Q: The target is a phage tail assembly chaperone-like domain-containing protein from Sphingomonadales.

Target sequence: MALFFSASICGFFDDGVHSVIPSDAREITRARHAELMDSASAGMLIAANENGDPVALEPPPPDDAELRRRLRAERDRLLAASDFTQLPDSPLTDELRADWAAYRQALRDLPETVTDPAAVEWPVAPA

Starting minibinder: SMLKEAFEEYVEEYGVSYLEAVEYFLDIFEENGIKEKEVRSFLLLNDGYNSQSFMRFIDKFLEQ

Predicted starting complex, target first:
Amino acid sequence: MALFFSASICGFFDDGVHSVIPSDAREITRARHAELMDSASAGMLIAANENGDPVALEPPPPDDAELRRRLRAERDRLLAASDFTQLPDSPLTDELRADWAAYRQALRDLPETVTDPAAVEWPVAPA
Amino acid sequence: SMLKEAFEEYVEEYGVSYLEAVEYFLDIFEENGIKEKEVRSFLLLNDGYNSQSFMRFIDKFLEQ
Repeated sequence: MALFFSASICGFFDDGVHSVIPSDAREITRARHAELMDSASAGMLIAANENGDPVALEPPPPDDAELRRRLRAERDRLLAASDFTQLPDSPLTDELRADWAAYRQALRDLPETVTDPAAVEWPVAPA
Repeated sequence: SMLKEAFEEYVEEYGVSYLEAVEYFLDIFEENGIKEKEVRSFLLLNDGYNSQSFMRFIDKFLEQ
């Protein structure tokens, strides 16, 4: 079974699994695929070259829409990480619980109020 | 397409990876001729951070 890279999909296929592989696909070794995935894990962009073969490139800076997607994702993570502070049986003092609630509200408001998503000022969690 | 939008909305709403989200869309993938092992294999070979490739993969099968 062999691996292929399709330039039109910009993606990898395995002919032992995929019943339809694009006609532009070119065979690559499993070792090369592993190298490219290591590069991608390090933040490189996988793209097709002139020959339709995959290469790792330094990614362009993210645009505004991508930065705002990352903002919302991080905001959601921080909300989830602080959910314990809002449980009825939380051991927090009333004052600290209110501080966490204010922090969480600042998080919820952030996507609507941020002007430069490349330079976000994150609310600071209570200590 | 509606499938692409629904999938991306699910991922954004629940903060899950594409591989994790696939489980909730398997019936729809199968209805469109995309078997579970084909979807999962594609995502693993392309590591879920390459979302554009996955959307093009879905479009390929939807175009028939």

A: All structures and binding changes here are computed predictions, not experimental observations.

Q: What do the binder swaps E12K and S53D do?

A: They are predicted to weaken binding, so the starting design remains the current lead. S53, in helix 4, hydrogen-bonds to the backbone of target I9 and C10, whereas aspartate only rests against C10. Position 12 makes no steady contact either way, making the lost bonds the likelier cause.

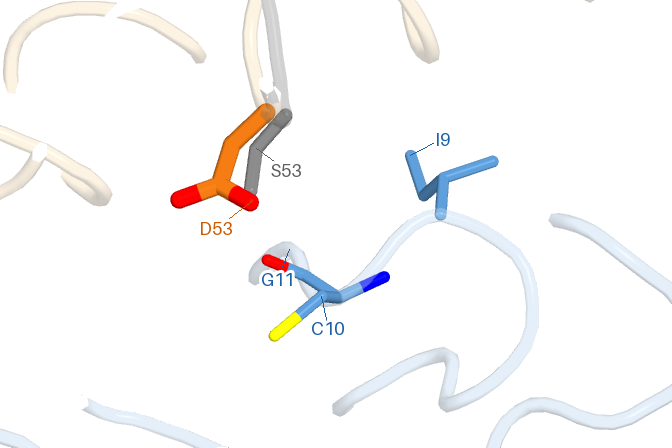
S53D beside target I9, C10 and G11, with the old side chain gray, the new one orange and target residues blue. In every panel, a dashed line is a polar contact in that particular model; the text counts only contacts that most of the models share.

Q: What about R56K with K60F?

A: This pair is predicted to strengthen binding and gives the new lead. In helix 4, position 56 touches target I9 before and after. K60 reaches only target P22, but phenylalanine spreads across I9, V20, I21 and P22. Covering that hydrophobic patch probably outweighs binder F61 loosening from target V20.

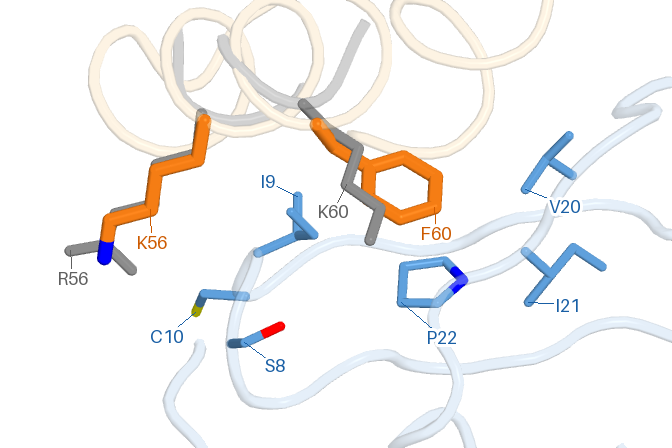
K60F and R56K near target I9, V20, I21 and P22.

Q: And S53D with F60V?

A: Predicted binding weakens. Aspartate again loses serine's backbone bonds, plausibly because it has no hydroxyl to donate them. Valine keeps only V20 of the target's patch, although binder F61 regains contact there. Either swap could contribute.

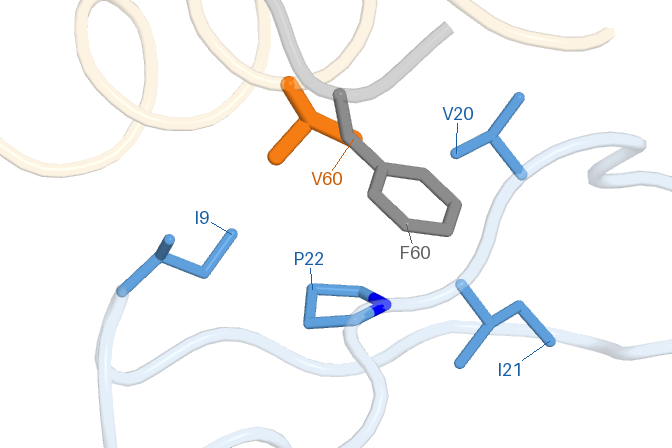
F60V beside target I9, V20, I21 and P22.

Q: How do L45V and N46I fare?

A: They are predicted to weaken binding greatly. L45, in helix 3, nestles against target L3, F12, F13 and D14; the shorter valine meets only F12 and H33. In the following loop, isoleucine cannot reproduce N46's hydrogen bond to the target's F12 backbone and merely grazes the surface.

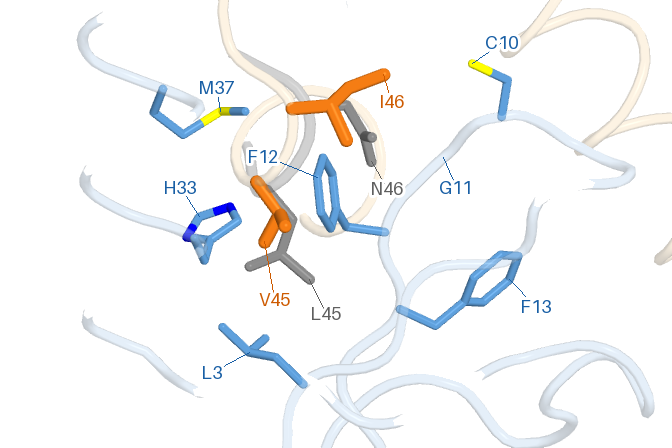
L45V and N46I among target L3, G11, F12, F13, H33 and M37.

Q: What happens with L45M and F61V?

A: Predicted binding is essentially unchanged, and the lead stays. Methionine, flexible and hydrophobic, keeps leucine's contacts except target L3. F61 only skims the target, so valine's lack of contact probably costs little, and binder Q64 now reaches target V20.

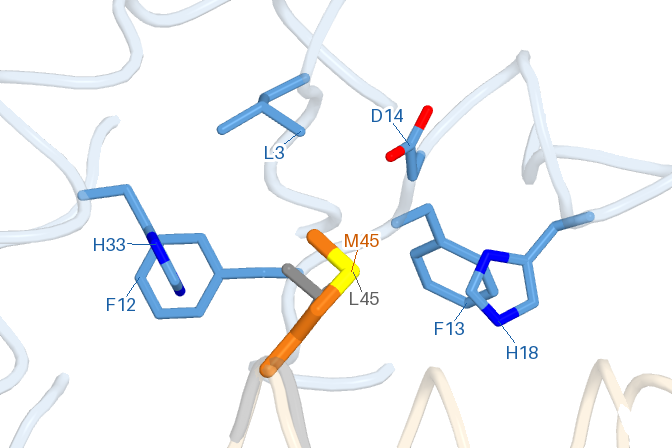
L45M with target L3, F12, F13, D14 and H33.

Q: What of a design with E38N, S41L and F60V?

A: These swaps are predicted to weaken binding sharply. In the lead, helix 3's E38 hydrogen-bonds to target H18 and S19, binder S41 touches target V17, and F60 covers the hydrophobic patch. The variant cannot be placed reliably on the target, so its contacts offer no explanation.

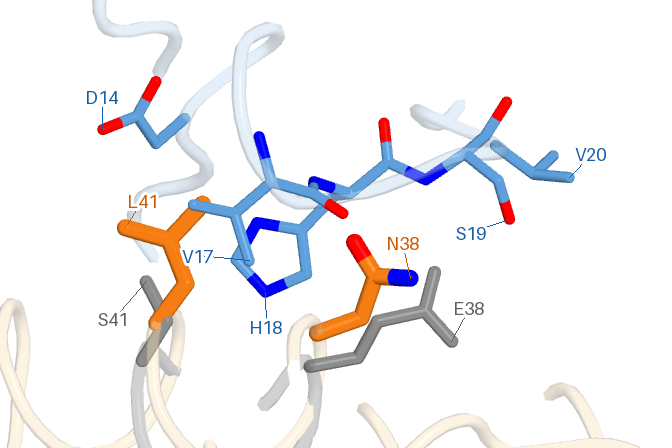
E38N and S41L near target V17, H18 and S19, with the variant laid onto the earlier design's pose.

Q: And E38P with F60N?

A: Weaker binding is predicted. Proline preserves the backbone bond to target H18 but loses glutamate's bonds to S19. Polar asparagine only brushes the patch that F60 covers. Both losses plausibly matter, despite binder Q64 meeting target V20.

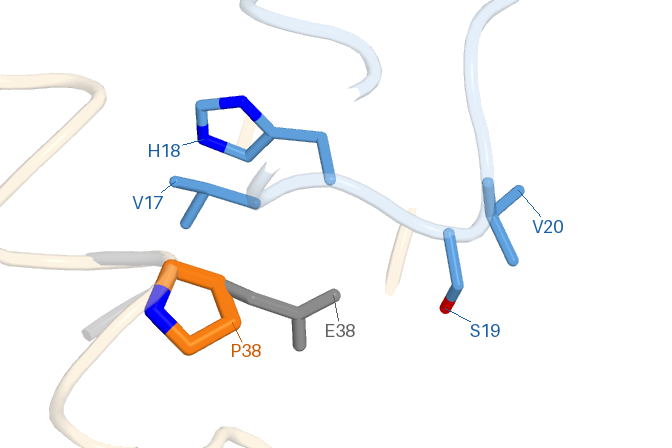
E38P beside target V17, H18, S19 and V20.

Q: What do L45R, F57M and F61Y do together?

A: They are predicted to weaken binding severely. No reliable bound arrangement emerges, so the cause is uncertain. Arginine brings a charge to L45's largely hydrophobic site, and methionine removes the helix 4 ring that meets target F13; either might be disruptive.

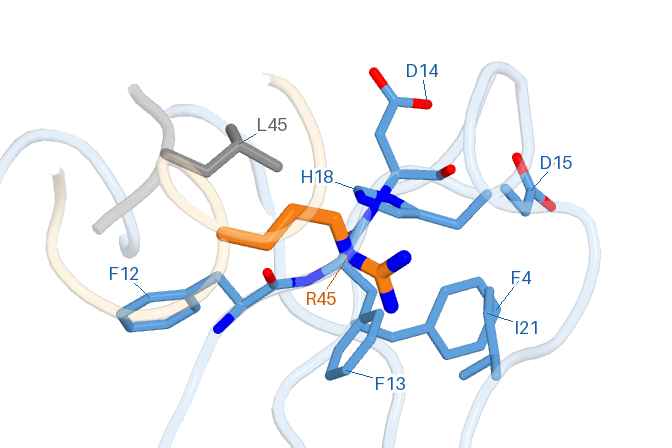
L45R near target F12, F13 and D14, with the variant laid onto the earlier design's pose.

Q: How about S41A, Y49R and F61V?

A: The combination is predicted to strengthen binding, and this design becomes the current lead. Alanine retains serine's contact with target V17, while neither R49, in the loop, nor V61 touches the target steadily. Elsewhere, binder D47 meets target A40 and Q64 meets target V20, though E38 loses its bond to the target's S19 backbone. The benefit may be indirect, and no single swap can be credited.

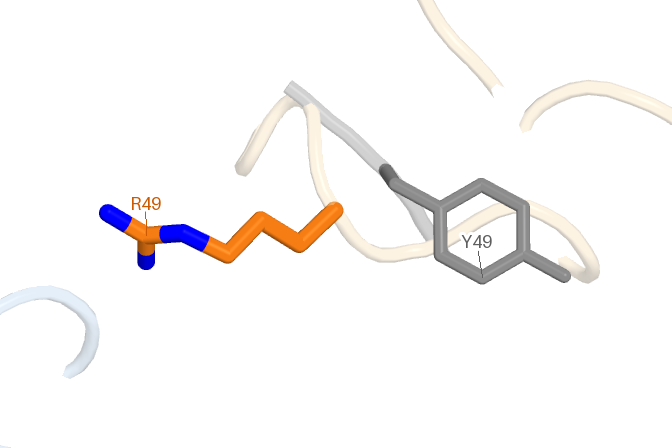
Y49R, with the old binder laid onto the new pose and no target residue close enough to draw.

Q: What comes of A41K and L45Y?

A: Predicted binding falls steeply. Lysine adds target D14 and H18 to alanine's V17 contact. Tyrosine gains a hydrogen bond to target D14 but loses leucine's contact with F12 and F13. New polar contacts may be poor compensation for that hydrophobic fit, or the larger side chains may crowd helix 3.

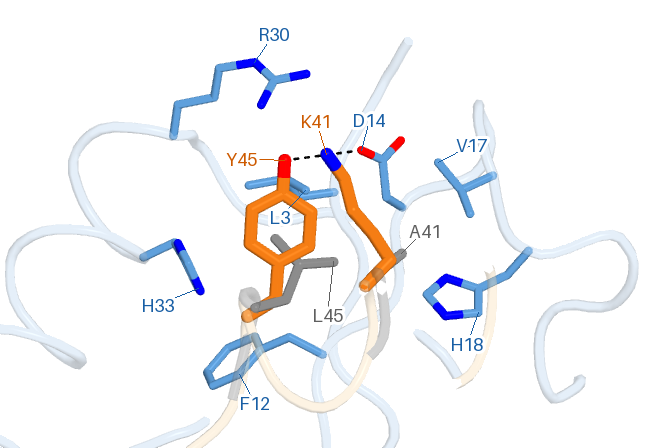
L45Y and A41K among target L3, F12, D14, V17, H18 and H33.

Q: And E38K with F57H?

A: The pair is predicted to weaken binding greatly. Lysine keeps the hydrogen bonds to target H18 and S19, and histidine still meets target F13, but both positions stop packing against H18. Binder D47 also leaves target A40. These modest changes hardly explain so large a drop; the reversed charge or more polar ring may contribute.

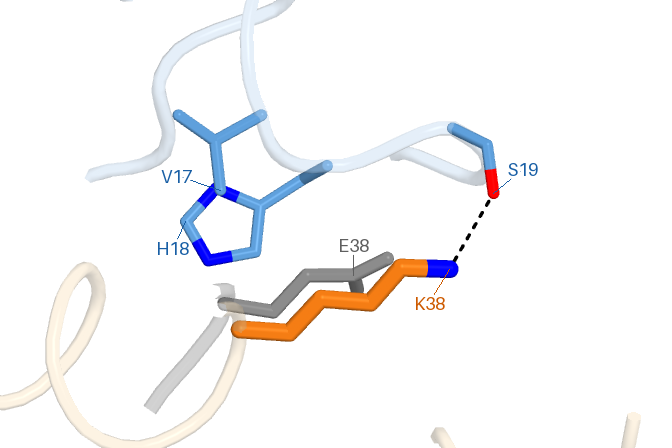
E38K beside target V17, H18 and S19.

Q: What do E38N and F60V do on this lead?

A: Much weaker binding is predicted. Asparagine keeps only the backbone bond to target H18, giving up V17 and S19. Valine touches target I9 and V20 but misses I21 and P22. Both side chains seem too short, and new bonds from binder F42 to target H18 and binder R49 to target M44 do not compensate.

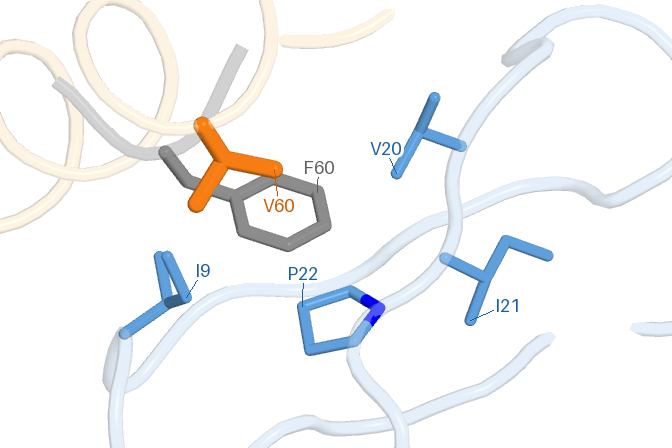
F60V against target I9, V20, I21 and P22.

Q: How does a design with E12W, A41Q and F42M do?

A: Its swaps are predicted to weaken binding substantially. Position 12 remains without steady contact, and glutamine adds a hydrogen bond to target D14. In helix 3, F42 spans target I9, G11 and F13, whereas methionine keeps only F13. Losing the flat ring may hurt, as may extra bulk at 41.

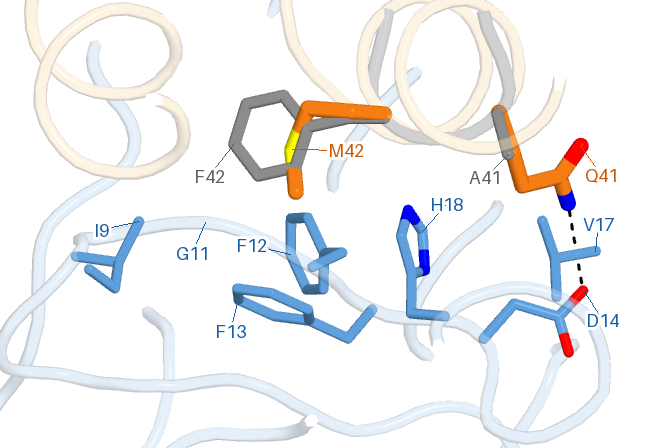
F42M and A41Q near target I9, G11, F13, D14, V17 and H18.

Q: What about K4S and F42Y?

A: Together they are predicted to strengthen binding, and both carry forward. Tyrosine keeps a ring against target G11 and F13 but loses I9, while binder K37 gains contact with target V17. Position 4, in helix 1, has no steady contact before or after. The contacts do not clearly explain the gain.

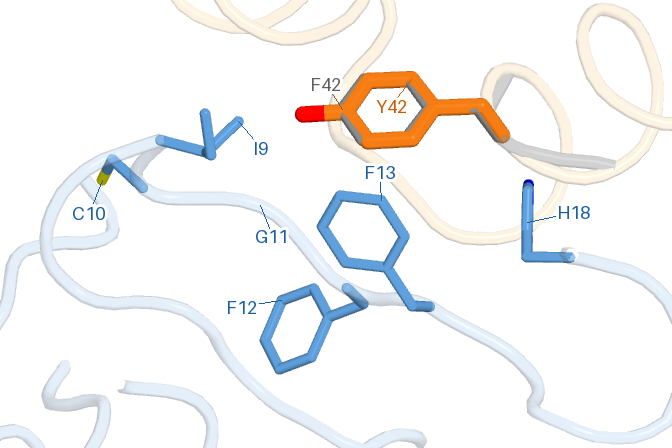
F42Y beside target I9, G11 and F13.

Q: And Y42F with F57Y?

A: Predicted binding holds about level, so the lead is retained. Phenylalanine at 42 recovers target I9 and adds a backbone bond to H18. Tyrosine at 57 keeps target F13 and H18, while binder D47 loses target A40. Either ring seems acceptable at both positions, though opposing effects could cancel.

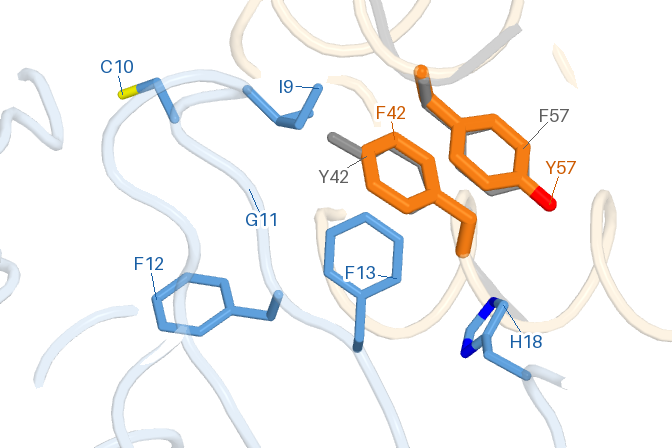
Y42F and F57Y with target I9, G11, F13 and H18.

Q: What do N46S and K56R change?

A: They leave predicted binding about the same, and neither is kept. Serine gives up asparagine's packing against target G11 and F12 but preserves the F12 backbone bond, suggesting that the bond matters more. Position 56 still touches target I9. Binder R49 gains a bond to target M44 as D47 leaves target A40.

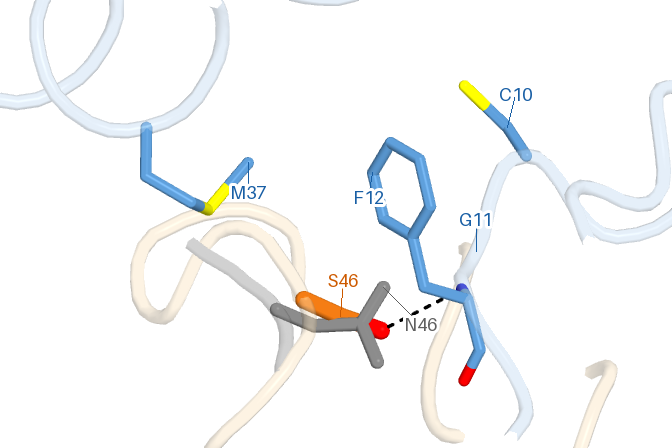
N46S near target C10, G11, F12 and M37.

Q: Where does that leave the current lead?

A: It is the best design overall, carrying K4S, S41A, F42Y, Y49R, R56K, K60F and F61V. It is predicted to bind far more strongly than the start, with a confidently modelled interface.

Final sequence: SMLSEAFEEYVEEYGVSYLEAVEYFLDIFEENGIKEKEVRAYLLLNDGRNSQSFMKFIDFVLEQ

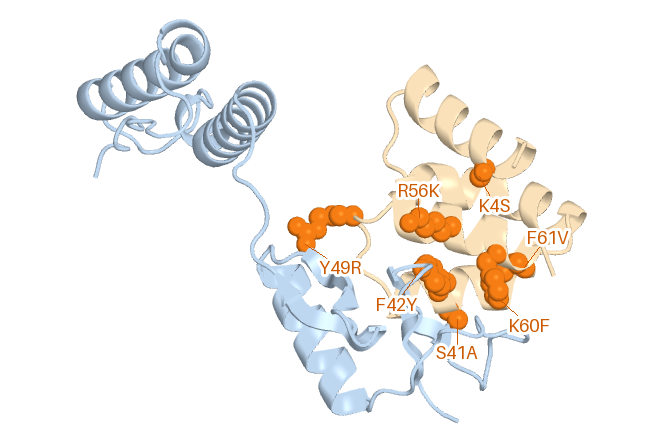
The whole final complex, with the target pale blue, the binder pale orange and side chains that differ from the start as orange spheres.

Q: What does this target want from a binder?

A: The predictions favor hydrophobic coverage supported by well-placed hydrogen bonds, though individual preferences are inferred from combined swaps. On the binder, that means phenylalanine at 60 over target I9, V20, I21 and P22, leucine or methionine at 45 against target F12 and F13, and phenylalanine or tyrosine at 42 and 57 around target F13. A small residue at 41 suits the spot beside target V17.

For polar contacts, they favor glutamate at 38 by target H18 and S19, asparagine or serine at 46 for the target's F12 backbone, and serine at 53 for its I9 and C10 backbone. Position 56 accepts lysine or arginine, and 61 appears not to need a ring.

They argue against designs that shrink 60 or make it polar, enlarge 41, replace E38, put methionine at 42 or methionine or histidine at 57, place valine, tyrosine or arginine at 45, or sacrifice the bonds from 46 and 53 to the target's backbone.